Biochemist: The target is a Fusobacterium spermine/spermidine acetyltransferase, possibly just one domain: MSESNQVITLREINEDNYDECIKLEVNEEQSAFVASNIYSIAQAYIYRETVKLFGIYAEEMLIGFVMLNMEKDKDEYWICRFMIDRNYQKRGYGKKAMKEIIDFFRKEKIRKINLSFEPENILAMKLYSACGFKETGEMDEDGEIIMEMRI

The starting minibinder has 72 residues: SEEERAEARVEAVIERLGGENGELYRELFDALPEKELRREGRFLKSLTEEQLDEFPEVLRVLGEAYRAIRAQ

Where do they meet?

Structural biologist: Binder helices 2, 3 and 4 cover a largely hydrophobic surface that includes target Ile38, Tyr39, Ala42, Ile46 and Tyr47. Basic residues on helix 3 also reach the target's acidic Glu118, Glu141, Asp142 and Glu144. Every structure and binding verdict here comes from computation, with no measurement behind it.

Biochemist: What does F43S+E54W do?

Structural biologist: It is predicted to be severely damaging. Originally, Phe43 in binder helix 3 rests against target Gln43, Ile46 and Tyr47, while Glu54 in helix 4 pairs with target Arg48. Losing either the ring or the charge could matter, but the mutant has no reliable placement to inspect.

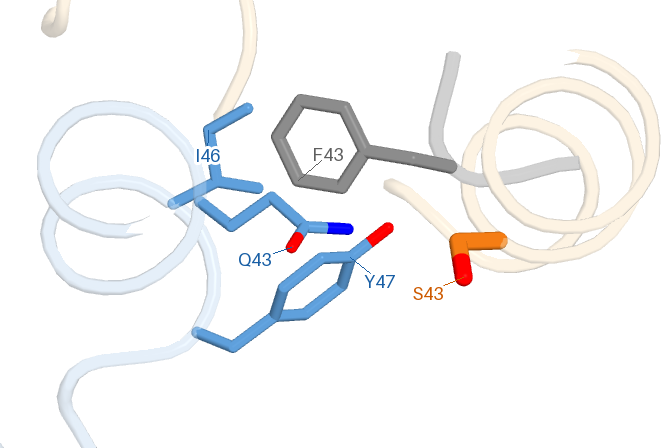
F43S beside target Gln43, Ile46 and Tyr47, with the old side chain gray, the new one orange and target residues blue. In every panel, a dashed line is a polar contact in that particular model; the discussion ignores those that don't recur across predictions.

Biochemist: And K35E+I69L?

Structural biologist: This too is predicted to be very damaging, leaving the docking uncertain. Binder Lys35, in helix 3, forms salt bridges with target Glu118 and Glu144, which would probably repel a glutamate. Ile69, in helix 4, meets target Ile22 and Lys23, so its changed shape may contribute.

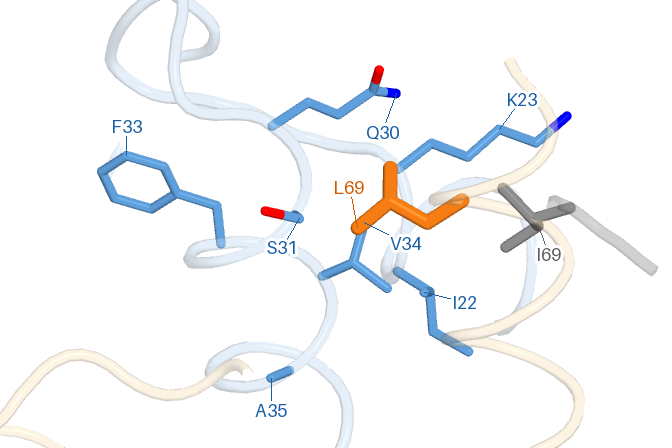
I69L overlaid on the earlier pose, near target Ile22, Lys23 and Val34.

Biochemist: How about E54F+Y66M, both in helix 4?

Structural biologist: The pair is predicted to be damaging. Phenylalanine cannot keep the salt bridge to target Arg48, and methionine replaces a ring lying against target Val34 and Ile38. No dependable new contacts emerge.

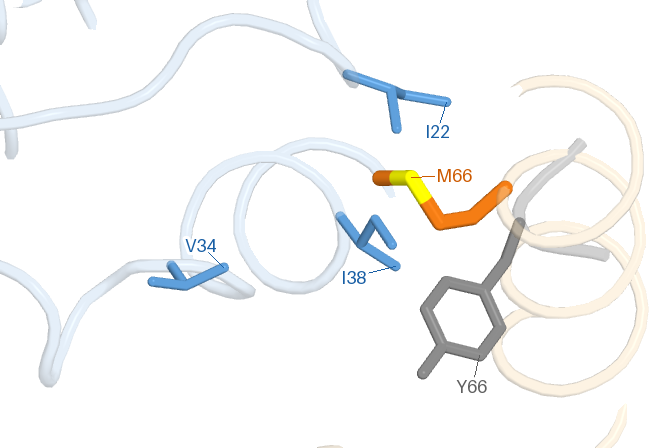
Y66M with target Ile22, Val34 and Ile38.

Biochemist: What happens with R42L+F43D in helix 3?

Structural biologist: A heavily damaging effect is predicted, with no settled binding mode. Binder Arg42 normally pairs with target Glu141 and Asp142. Leucine removes that attraction, while aspartate puts a charge where binder Phe43 covered hydrophobic surface, plausibly another cost.

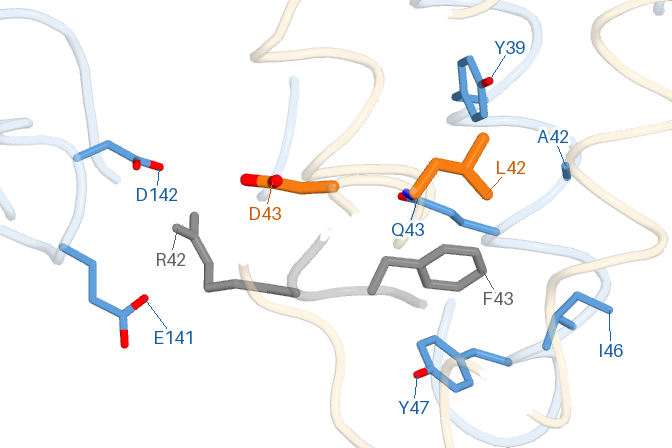
R42L+F43D on the earlier pose, with target Ile46, Tyr47, Glu141 and Asp142.

Biochemist: And Y25F+L28M in helix 2?

Structural biologist: That is predicted to be advantageous and becomes the working design. Binder residue 25 moves from target Tyr39 to Ile38, while residue 28 leaves target Ala35 and Ile38 for Ser36 and Tyr39. Binder Phe29 gains contact with Tyr39 as Leu32 loses it. Dropping a hydroxyl and adding a flexible side chain may let the helix settle differently.

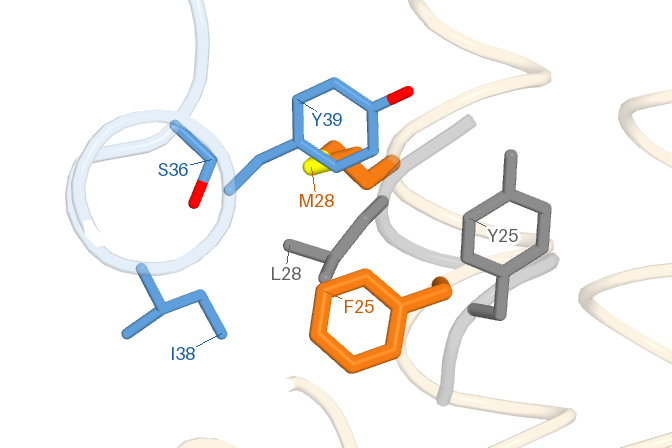
Y25F+L28M near target Ser36, Ile38 and Tyr39, with the old binder laid onto the new pose.

Biochemist: What about K35Y+R38N in helix 3?

Structural biologist: It is predicted to be strongly damaging. Binder Lys35 now hydrogen-bonds to the backbone of target Asp142, which Arg38 only grazes. The mutant cannot be placed reliably, but shedding positive charge beside an acidic loop is a plausible cause.

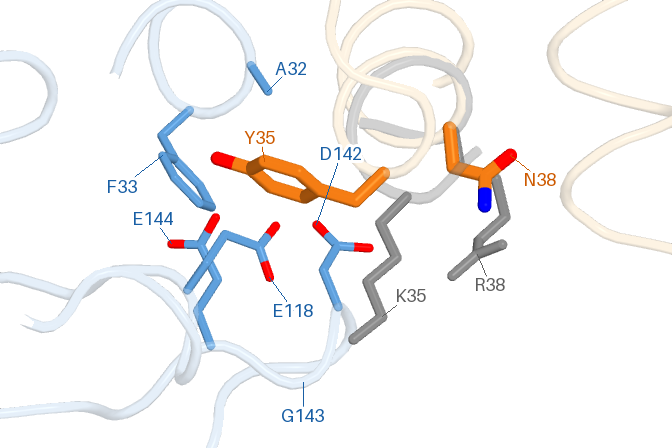
K35Y+R38N on the earlier pose, near target Glu118, Asp142 and Glu144.

Biochemist: And P33I, in the loop before helix 3?

Structural biologist: Predictions make it severely damaging, with no trustworthy pose. Binder Pro33 has no consistent target partner, so contacts don't explain this. Its rigid ring may shape the loop.

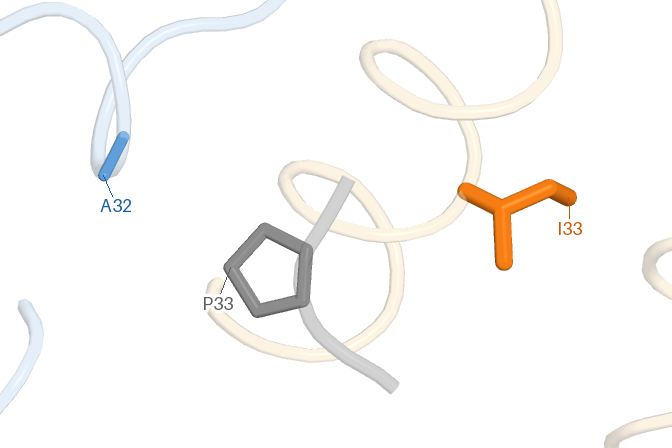
P33I superimposed on the earlier pose beside target Ala32.

Biochemist: How does R39H in helix 3 fare?

Structural biologist: It is predicted to be tolerated, essentially neutral, and isn't kept. Salt bridges to target Asp142 and Glu144 give way to a hydrogen bond with Asp142, while helix 2 contacts rearrange. A polar contact may suffice here.

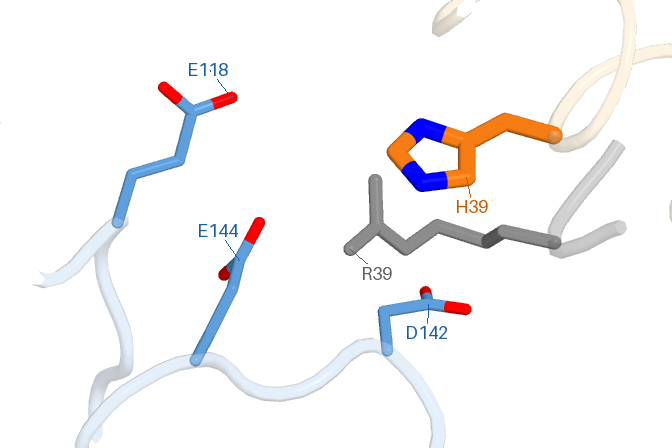
R39H with target Glu118, Asp142 and Glu144.

Biochemist: What of K35Q+Y66V?

Structural biologist: This mutant is predicted to be damaging. Glutamine keeps the hydrogen bond to target Asp142, and valine still meets target Ile22 and Ile38, so the direct contacts explain little. Elsewhere, binder Phe25, Phe29 and Leu47 lose packing, which may outweigh salt bridges gained by Arg38 and Glu54.

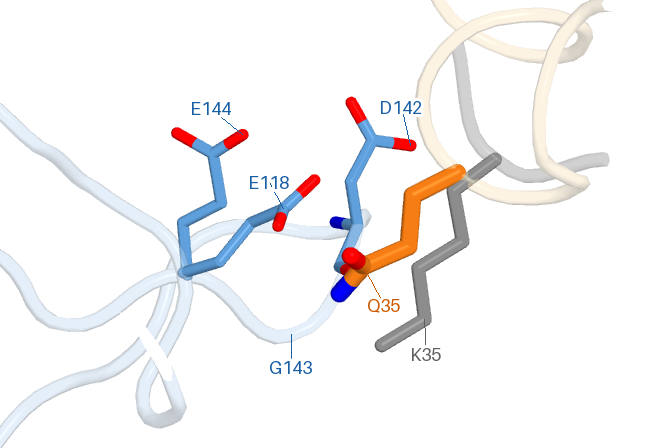
K35Q among target Glu118, Asp142, Gly143 and Glu144.

Biochemist: And A65E in helix 4?

Structural biologist: The mutation is predicted to be advantageous and joins the working design. Alanine only brushes target Tyr18 and Ile22, whereas the longer glutamate lies against Tyr18 and hydrogen-bonds to it. Binder Leu17, Asn21 and Leu24 also pick up target Phe33, so the benefit may extend beyond that bond.

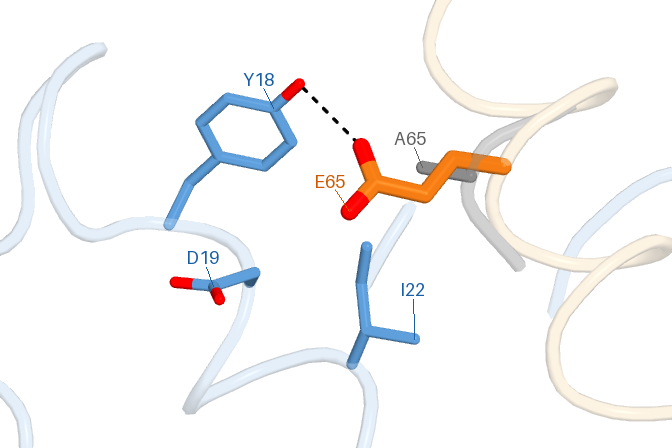
A65E beside target Tyr18, Asp19 and Ile22.

Biochemist: What does G63D+I69F do in the same helix?

Structural biologist: It is predicted to be highly damaging. Replacing glycine brings a charge near hydrophobic target Val34 and Ile38, and the bulkier residue 69 shifts from target Ile22 to Lys23. Binder Met28 and Tyr66 lose target Phe33. Either mutation could disturb the fit.

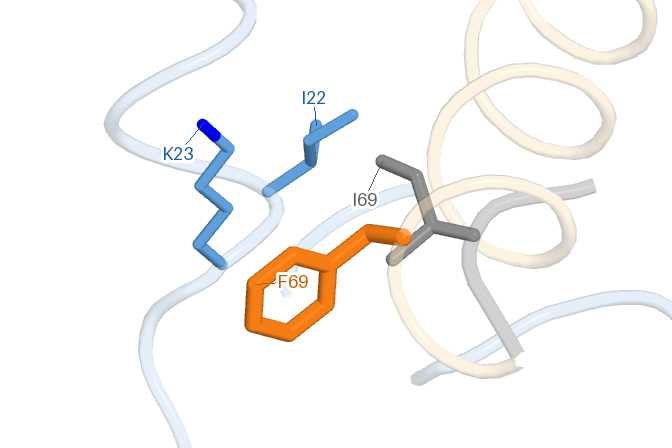
I69F with target Ile22 and Lys23.

Biochemist: And N21D in helix 2?

Structural biologist: The predicted effect is damaging. Binder Asn21 rests on target Phe33, but aspartate loses that contact, as do binder Leu17, Phe25 and Met28. A carboxylate may suit the aromatic neighbor less than a neutral amide does.

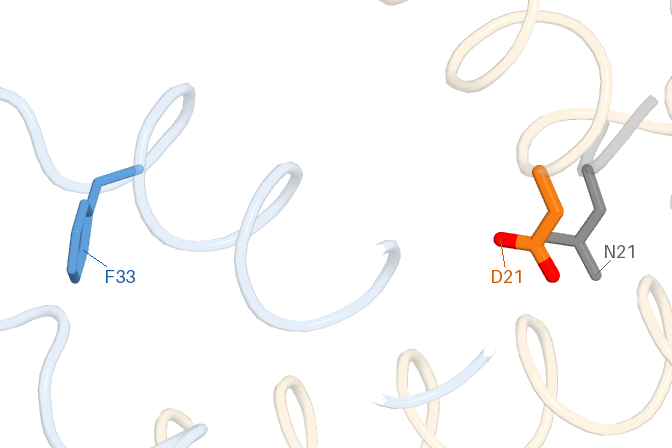
N21D beside target Phe33.

Biochemist: How about V58I+E65R in helix 4?

Structural biologist: Together they are predicted to be tolerated, with no real change, so the working design stands. Isoleucine keeps target Ala42 and Tyr45 and adds Ile46. Arginine still lies against target Tyr18, trading the hydrogen bond for a salt bridge to target Asp19. Either charge can apparently find a partner there.

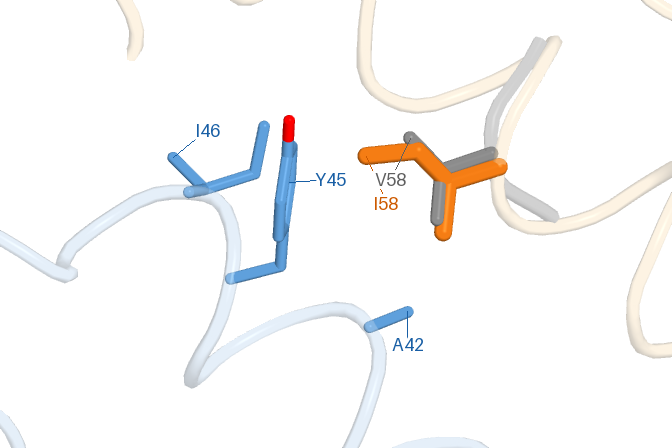
V58I against target Ala42, Tyr45 and Ile46.

Biochemist: And N21Q+E54D?

Structural biologist: They are predicted to be severely damaging. The longer glutamine loses target Phe33, as do several other binder residues. The shorter aspartate loses target Arg48 and Tyr45 and scarcely reaches Ile46. Both mutations preserve the chemical group, suggesting that length matters at one position or both.

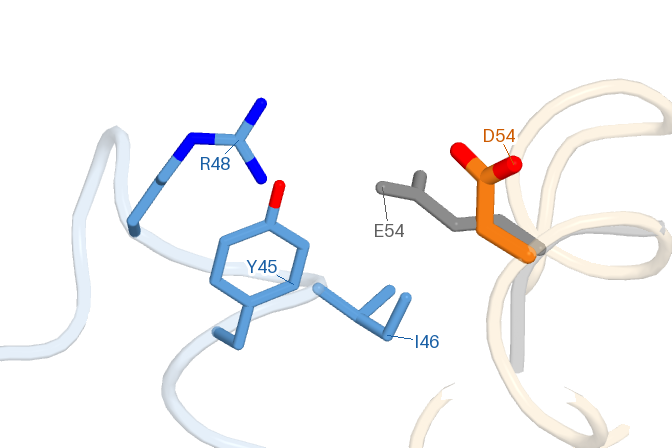
E54D with target Tyr45, Ile46 and Arg48.

Biochemist: What about Y66F alone?

Structural biologist: Removing that hydroxyl is predicted to be very damaging. Binder Tyr66 touches target Ile22, Phe33, Val34, Ala35 and Ile38, while phenylalanine retains only Ile38, and helix 2 loses packing too. The hydroxyl may help position the ring, though no hydrogen bond is evident.

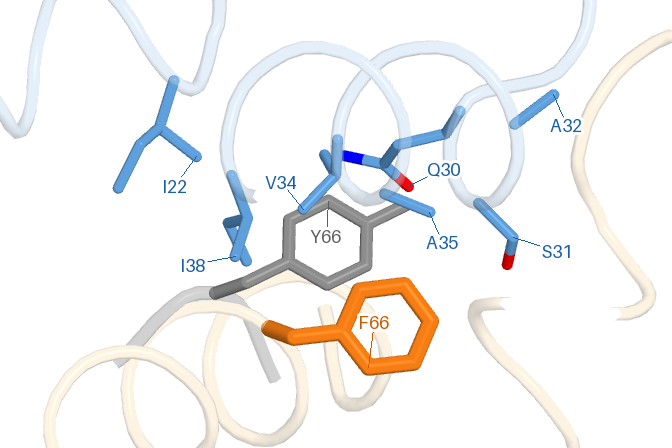
Y66F near target Ile22, Val34, Ala35 and Ile38.

Biochemist: And F55Y+L59M in helix 4?

Structural biologist: This pair is predicted to be advantageous and is carried forward. Binder residue 55 keeps target Ile46 but releases Tyr39, Ala42 and Gln43. Residue 59 keeps target Tyr39 and exchanges Phe33 and Ala42 for Ile38. Binder Leu17, Asn21 and Leu24 leave target Phe33, while Phe25 gains target Tyr39, Met28 gains Ile38, and the Phe29 backbone hydrogen-bonds to Tyr39. That repacking may explain the gain, though neither mutation can be credited alone.

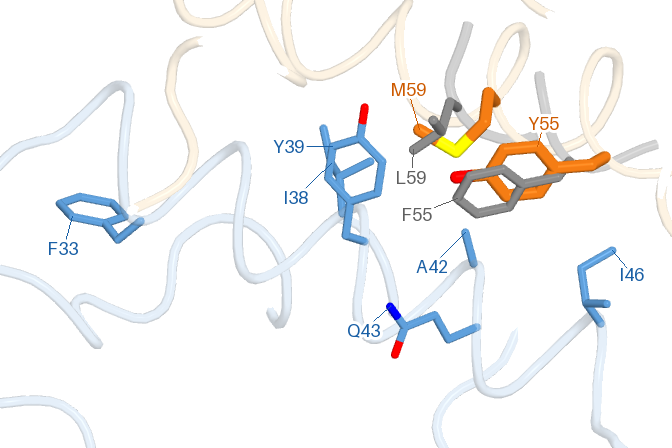
F55Y+L59M with target Phe33, Ile38, Tyr39, Ala42 and Ile46.

Biochemist: What does L32E+E36V do?

Structural biologist: It is predicted to be greatly damaging, and no convincing complex results. Binder Leu32, in the loop, covers target Ala35, Ser36 and Tyr39, and Glu36 in helix 3 hydrogen-bonds to Ser36. Charging the former and making the latter nonpolar probably mismatches that surface.

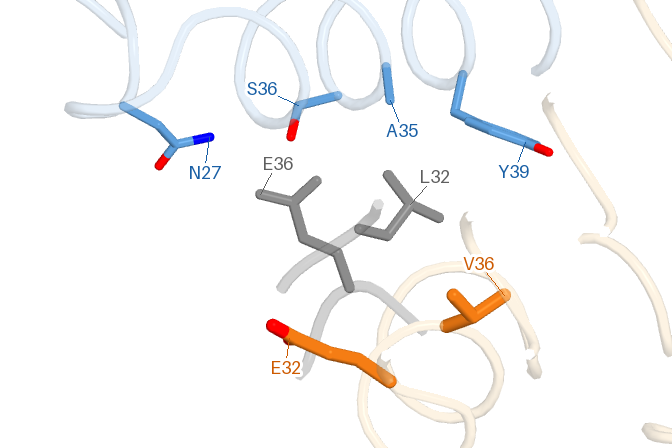
L32E+E36V on the earlier pose, near target Ala35, Ser36 and Tyr39.

Biochemist: And P33F?

Structural biologist: It is predicted to be severely damaging, with the pose unresolved. Binder Pro33 only skims target Asn27 and Ser36, so, as with isoleucine, altered loop geometry seems likelier than lost contact.

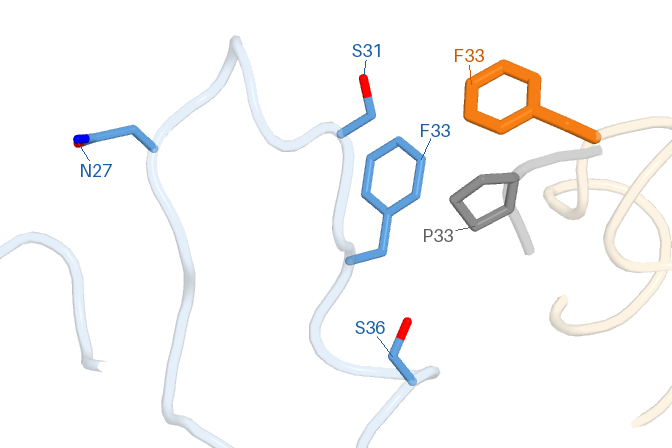
P33F near target Asn27, Ser31, Phe33 and Ser36.

Biochemist: Which design comes out best overall?

Structural biologist: Y25F+L28M+F55Y+L59M+A65E, predicted to be strongly advantageous relative to the start: SEEERAEARVEAVIERLGGENGELFREMFDALPEKELRREGRFLKSLTEEQLDEYPEVMRVLGEEYRAIRAQ

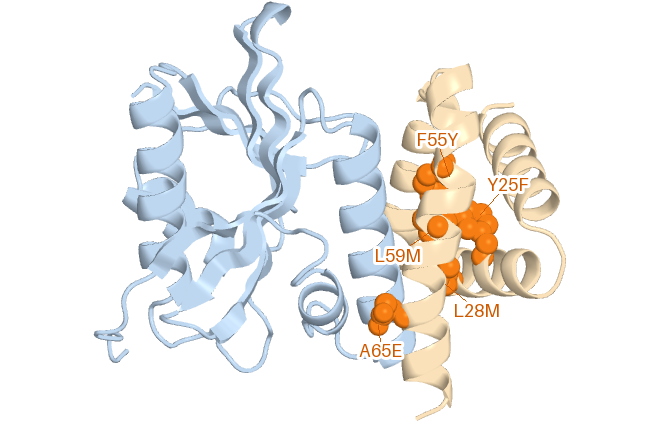
The final complex, with the target pale blue, the binder pale orange and side chains that differ from the start as orange spheres.

Biochemist: So what does this target want from a binder?

Structural biologist: The predictions favor hydrophobic cover over target Ile38 and Tyr39, supplied by binder Phe25, Met28, Phe29, Leu32, Met59 and Leu62, with aromatic Phe43 and Tyr55 against target Ile46. They favor basic residues at binder positions 35, 38 and 42 facing the acidic patch, and glutamate at 54 reaching target Arg48, although that evidence comes from paired mutations. Binder position 39 accepts arginine or histidine. Position 65 suits a long polar side chain, though Glu65 ends up against target Ile22 without its earlier hydrogen bond.

Single mutations argue for keeping binder Pro33 and Tyr66, and Asn21 at least while it meets target Phe33. The predictions generally disfavor new charges on the hydrophobic face, acids facing the acidic patch, and even conservative swaps that cost a side chain its packing.